Fitting a nanobody to a ketosteroid isomerase-like protein

A protein surface that mixes acidic side chains, hydrophobic groups and exposed loop backbone poses a chemical problem: a binder must cover the oily parts without stranding polar groups away from water. The target here, a ketosteroid isomerase-like protein from Rubrobacter radiotolerans, presents such a surface.

Target sequence: MNRLDLYGGGRMTEESMRPTPRSAIVAWWQAMQEKDVDAIERMTLDDYISSEGPGGRTLGKHEFMEEARLFLGAAEIEDWSVSGLEVRTHGDVAVCSYVWDEQGSQGSEEFDFGGVATDVLVFEGGRWRHQAHHVSTFG

Starting nanobody: EVKLVESGGGLVQPGGSLRLSCAASGSTNTIIRMGWYRQTPGKQRDLVADISYYGYIYYGDSVKGRFTISRDNTKNTVYLQMNSLKPEDTAVYYCYGGKGFGRGYWGQGTQVTVSS

Folding the sequences together gives this model.
Amino acid sequence: MNRLDLYGGGRMTEESMRPTPRSAIVAWWQAMQEKDVDAIERMTLDDYISSEGPGGRTLGKHEFMEEARLFLGAAEIEDWSVSGLEVRTHGDVAVCSYVWDEQGSQGSEEFDFGGVATDVLVFEGGRWRHQAHHVSTFG
Amino acid sequence: EVKLVESGGGLVQPGGSLRLSCAASGSTNTIIRMGWYRQTPGKQRDLVADISYYGYIYYGDSVKGRFTISRDNTKNTVYLQMNSLKPEDTAVYYCYGGKGFGRGYWGQGTQVTVSS
Repeated sequence: MNRLDLYGGGRMTEESMRPTPRSAIVAWWQAMQEKDVDAIERMTLDDYISSEGPGGRTLGKHEFMEEARLFLGAAEIEDWSVSGLEVRTHGDVAVCSYVWDEQGSQGSEEFDFGGVATDVLVFEGGRWRHQAHHVSTFG
Repeated sequence: EVKLVESGGGLVQPGGSLRLSCAASGSTNTIIRMGWYRQTPGKQRDLVADISYYGYIYYGDSVKGRFTISRDNTKNTVYLQMNSLKPEDTAVYYCYGGKGFGRGYWGQGTQVTVSS
């Protein structure tokens, strides 16, 4: 299974409708797989930062969104998983650490990548939104 | 698969100029960012400059104002114009072609040496 099962359906009270950091991480991976760029933009804060890759630099929200559009225009994520998820919450901030893997294709090349990630989420407007993402890849 | 071929390195006096080129071939539609890193003996590779497909540019602080990166998307080639070269710019310069999210290809490197 390349996603977590989520509770859904029906009308919920405000207390029972509070989503979790885990569900926000799952939703982000689902949006990437579905190529839902608009959802990714809504899930990320305006001052979002992403750090990735060898010798990498921090991308702000605008440059990150342009990179995501280009990547998703050429890529298919066929499978993914998040495992070993640890969540530390302090007030409205959650720091999440997990192991990830993904398989798919980009252009004519197949990929099979894995790594570790640290995500920082902020609870705002009734949902956990992504503030920061850092990834290191195995291999 | 993508291959990156660098050219333009060499020996130059302080204050001089060099222009590096890196041509990408193969499945180049997967390259969304191209750039240059450099490495001196005993140190890790440092990002010198990169440029996205749409022309967003980053320069490392030590080269800002002296180096200019540009990209020709029709030739899948990135250029690094290096002006006002200093001895501390001496390094092996590597072309990097990014596929996004930490993925990419590296060139073999080209030596740039700045000395009297």

All structures and binding outcomes here are computed estimates, presumably reasonable but never measured. Residues are numbered sequentially along each chain, not by an antibody scheme. Each design mutates the template, meaning the best design so far.

The first design, G102→R in the binder's CDR3 loop, is predicted to associate less readily than the template. Glycine only grazes target E52, whereas arginine forms salt bridges with target E52 and E102 and lies against W100 and T137. Contacts fade in CDR1 and CDR2, so accommodating the long side chain may cost more than the charge pairing returns.

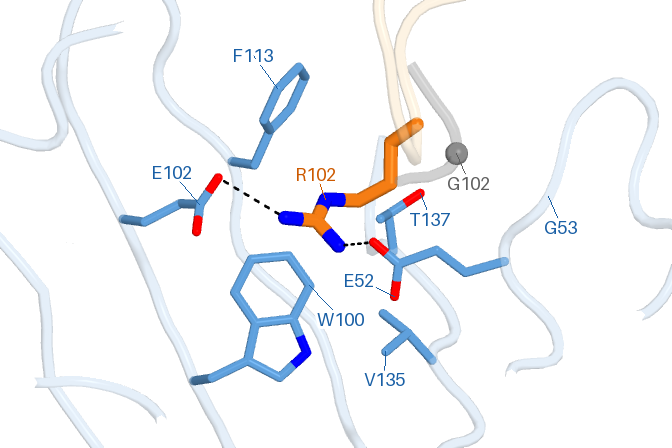
G102→R near target E52, W100, E102 and T137, with the old side chain gray, the new one orange and target residues blue. These views use one predicted model apiece and draw its polar contacts as dashes; a bond that most other predictions lack is treated as absent in the text.

For Y54→K in CDR2, predicted binding is lower. Tyrosine rests on target helix residues E66 and L70, while lysine hardly reaches E66. A positive charge near a glutamate does not guarantee a salt bridge.

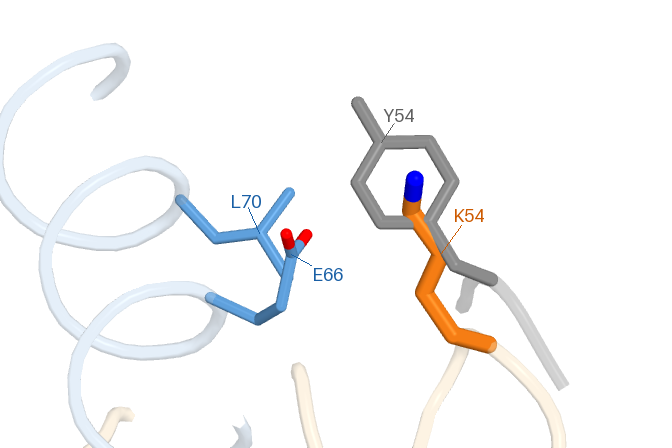
Y54→K beside target E66 and L70.

Judged against the template, D50→P + G102→K greatly diminishes modelled binding. Originally, D50 in CDR2 pairs with target R57 and G102 skims target E52, but the variant cannot be placed reliably. A lost salt bridge, backbone strain from proline or crowding by lysine could each contribute.

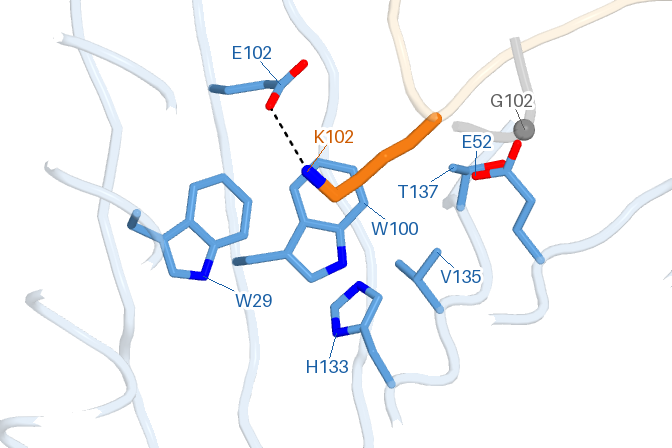
G102→K among target E52, W100 and E102.

With I32→L in CDR1, the nanobody is expected to bind worse. Isoleucine touches target E67 and L70; leucine shifts to L70 and F71, and binder K99 trades its backbone hydrogen bond to target Q106 for another hydrogen bond to that residue. Even moving a side chain's branch point can apparently disturb the fit.

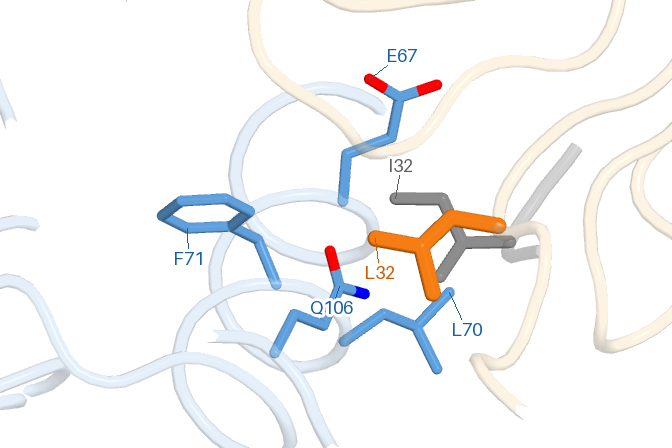
I32→L near target E67, L70 and F71.

The N29→S variant is predicted to associate about as readily as the template, which is retained. This CDR1 asparagine only brushes target A74 and serine finds no lasting partner, so little seems to be at stake.

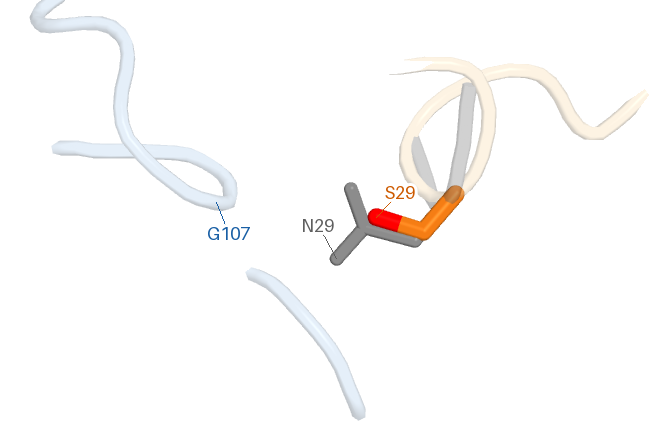
N29→S beside target G107.

For R33→N + Y105→R, computed binding is roughly steady, and the template stays. In CDR1, R33 forms salt bridges with target E63 and E67 but sits near the like charge of R57; asparagine simply leans on R57. In CDR3, the new arginine replaces tyrosine's hydrogen bond and packing against target E109 with a salt bridge. Gains and losses may cancel.

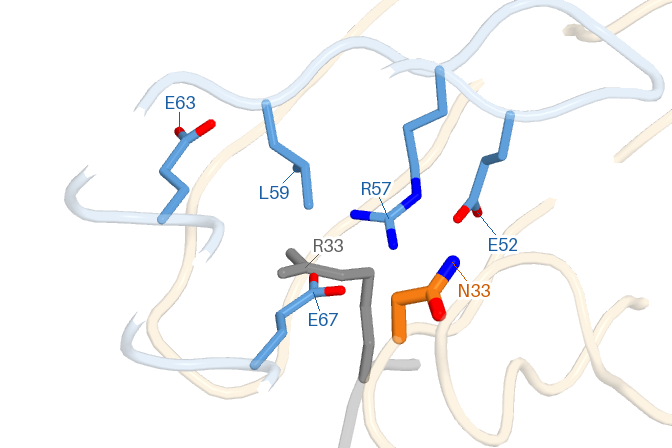
R33→N among target R57, E63 and E67.

Relative to the template, R33→M weakens predicted binding. Methionine gives up the salt bridges to target E63 and E67 and scarcely meets R57, suggesting that a nonpolar side chain offers this charged patch little in exchange.

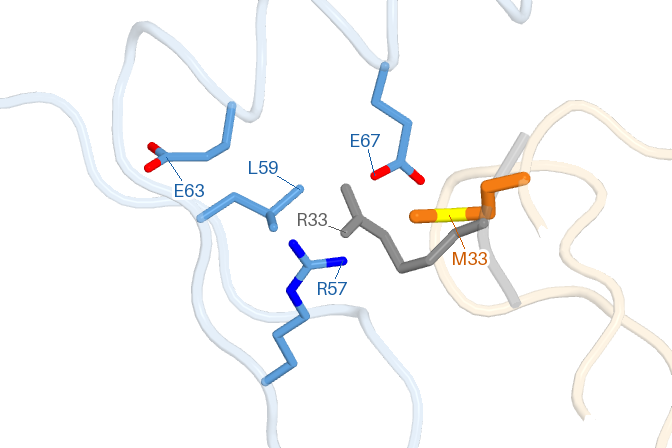
R33→M near target R57, E63 and E67.

As for N29→G, the nanobody ends up binding worse in the model. A glancing contact with target A74 becomes one with Q106, and binder K99 loses its backbone hydrogen bond to Q106. Since serine is tolerated here, glycine's flexibility may be unsettling CDR1.

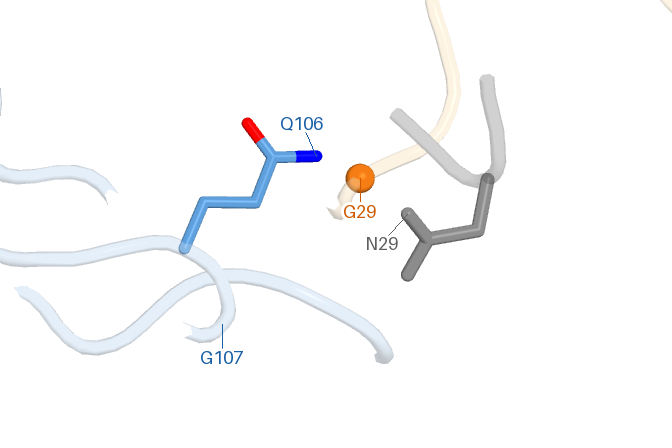
N29→G beside target Q106 and G107.

The F101→P variant is predicted to associate far less readily. This CDR3 phenylalanine nestles among target M32, E52, F64, A68 and F71, with a backbone hydrogen bond to E52. Proline keeps only F64 and A68, probably leaving the largely hydrophobic pocket underfilled, and it has no backbone NH to donate.

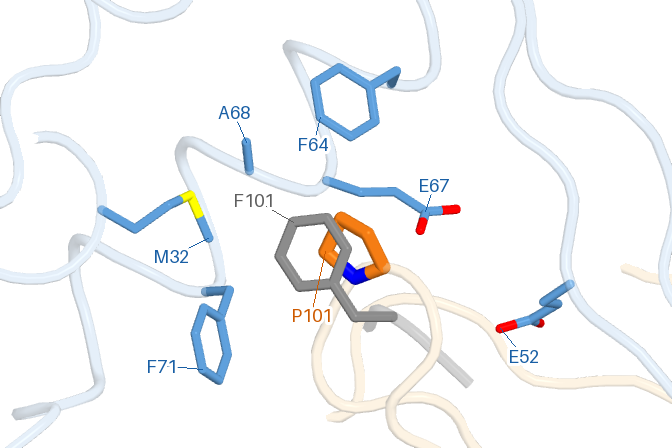
F101→P amid target M32, E52, F64, A68 and F71.

For T30→S in CDR1, predicted binding is higher, and this design becomes the template. Threonine rests against target Q106, whereas serine makes a backbone hydrogen bond to it. Binder S27 and N29 also engage target G107, S108 and E109, although some contacts elsewhere lapse. Removing a methyl group may let the loops settle together.

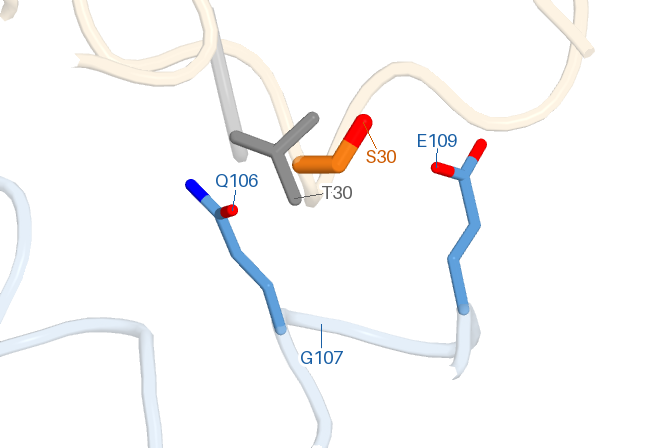
T30→S near target Q106, G107 and E109.

Judged against this new template, Y54→N improves modelled binding and is carried forward. Tyrosine's packing against target L70 dwindles to a light touch, while binder S30 gains contact with target E109. Lysine also sheds the ring, with the opposite result on the earlier template, and the contacts do not clearly explain the difference.

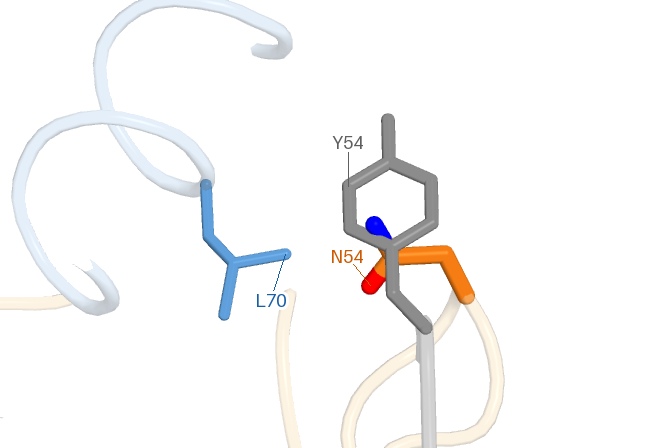
Y54→N beside target L70.

With G102→M, the nanobody is expected to bind far worse. The template's glycine now shares a backbone-to-backbone hydrogen bond with target E52, while the variant has no dependable bound arrangement. Methionine is uncharged, so length may be the difficulty it shares with arginine and lysine.

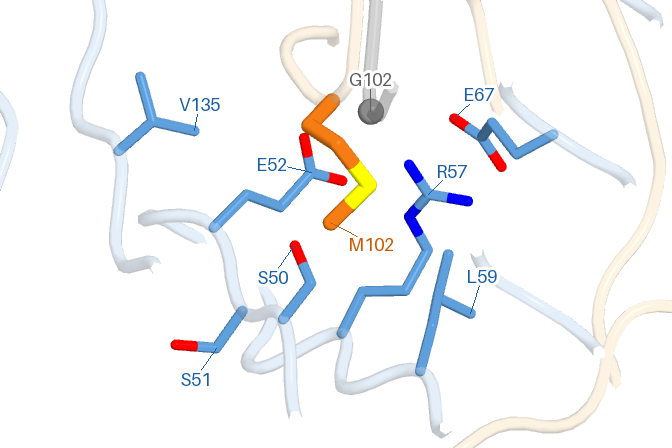
G102→M among target E52, R57, L59 and E67.

The Y105→K variant is predicted to associate less readily. Tyrosine donates a hydrogen bond to target E109, but lysine holds no stable contact. Arginine reaches E109 in the earlier paired design, so geometry probably matters beyond charge alone.

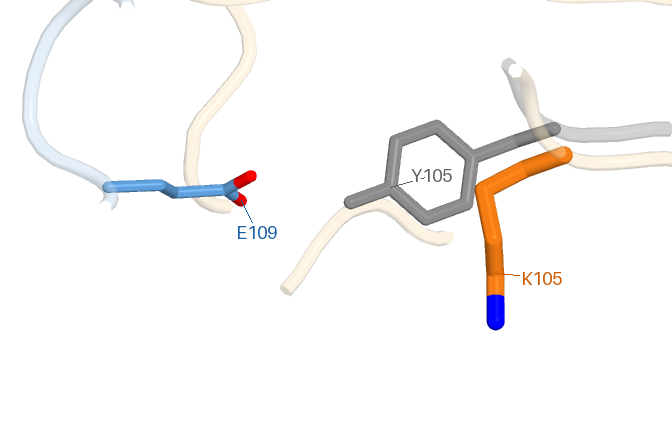
Y105→K beside target E109.

For S52→T + G102→D, computed binding is higher, and both mutations enter the template. In CDR2, threonine lies against target L70 just as serine does. Aspartate keeps the backbone hydrogen bond to target E52 and adds packing against it, despite their like charges. Binder R33 and Y37 form new interactions with target P54. A short side chain may fit where longer ones struggle, but neither mutation can be credited separately.

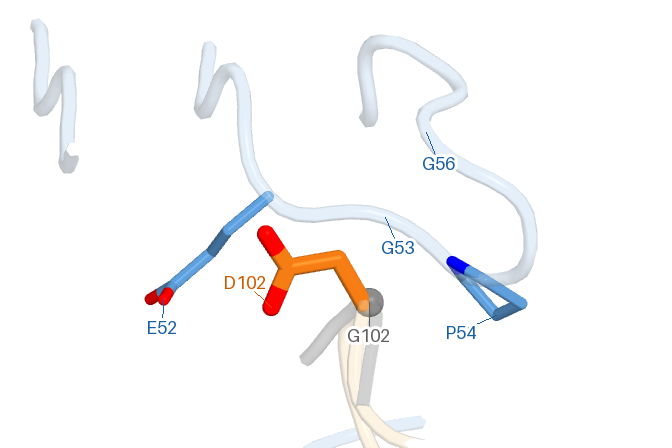
G102→D near target E52, G53, P54 and G56.

Compared with the template, R33→E + G100→Y sharply reduces predicted binding. Beforehand, binder R33 touches target P54 and pairs with E67, while G100 in CDR3 skims target E67 and F71; afterwards, the complex is too uncertain to read. Charge reversal and added bulk are both plausible causes.

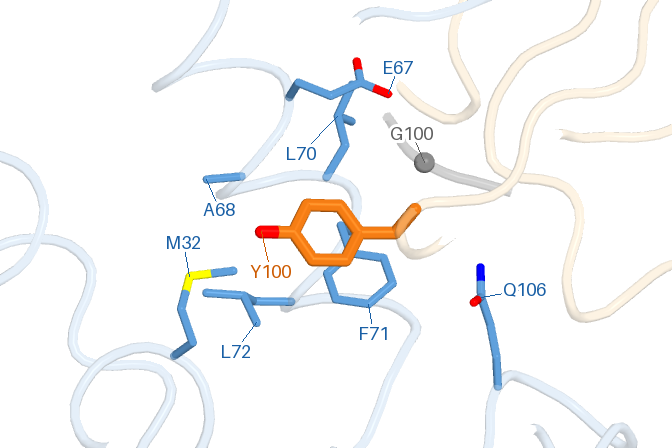
G100→Y, laid onto the template's pose, near target E67, L70 and F71.

As for R103→A in CDR3, modelled binding ends up worse. Arginine forms a salt bridge with target E102 and lies against F113. Alanine loses the bridge and barely reaches F113, which likely accounts for the decline.

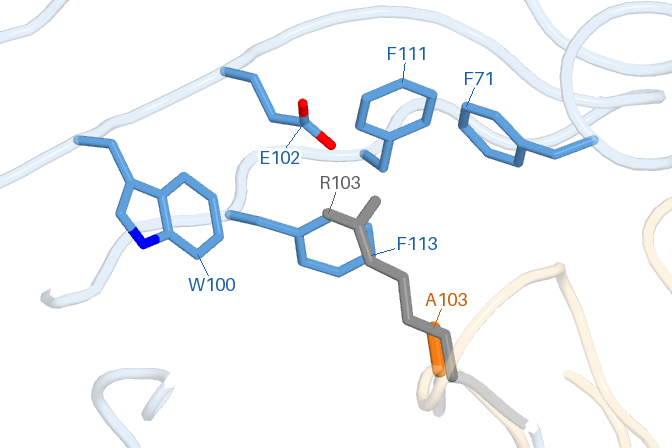
R103→A near target E102 and F113.

The G100→L variant is predicted to associate far less readily. Glycine sits lightly against target E67 and F71, and with leucine no trustworthy placement emerges. Together with the tyrosine design, this suggests there is little room beside the target helix.

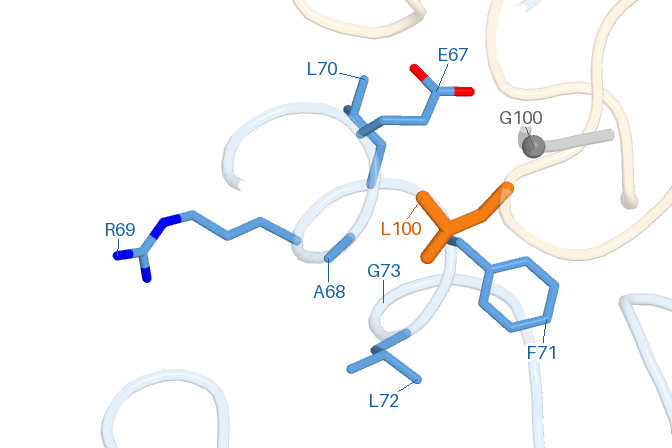
G100→L, laid onto the template's pose, beside target E67, L70 and F71.

The best design overall carries T30→S + S52→T + Y54→N + G102→D. It is predicted to bind far better than the starting nanobody, and its interface is modelled with confidence.

Final sequence: EVKLVESGGGLVQPGGSLRLSCAASGSTNSIIRMGWYRQTPGKQRDLVADITYNGYIYYGDSVKGRFTISRDNTKNTVYLQMNSLKPEDTAVYYCYGGKGFDRGYWGQGTQVTVSS

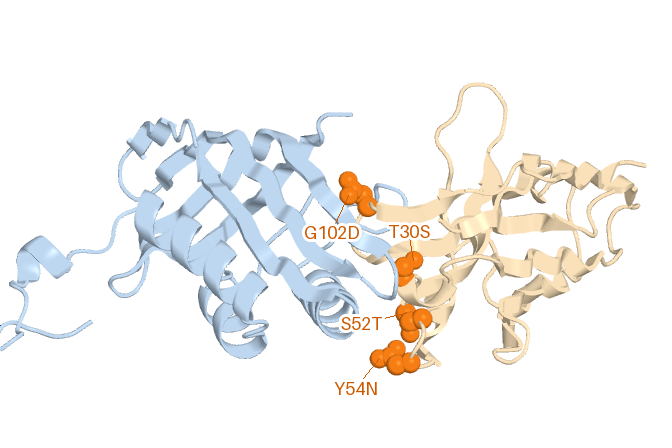
The whole final complex, target pale blue and binder pale orange, with side chains that differ from the start as orange spheres.

The predictions favor a binder anchored by CDR3, with aromatic F101 against target F64, A68 and F71, and positively charged R103 reaching target E102 and F113. Around that anchor they favor glycine at binder position 100 and a short residue at 102, glycine or aspartate, whose backbone can pair with target E52.

Along the target loop from Q106 to E109, they favor polar partners: binder S27, N29, S30 and Y105 for hydrogen bonds, and K99 for a salt bridge. Binder I32, T52 and Y53 cover target L70, R33 pairs with target E67, and the aromatic Y37, Y96 and W106 lie over target G55. At binder position 54, neutral asparagine is preferred.

The changes to avoid in the binder, by these predictions, are bulk at 100, long side chains at 102, proline at 101, alanine at 103, glycine at 29, leucine at 32 and methionine at 33. Lysine at 54 or 105 is also disfavored: despite its many glutamates, this target appears to reward a close fit more reliably than added positive charge.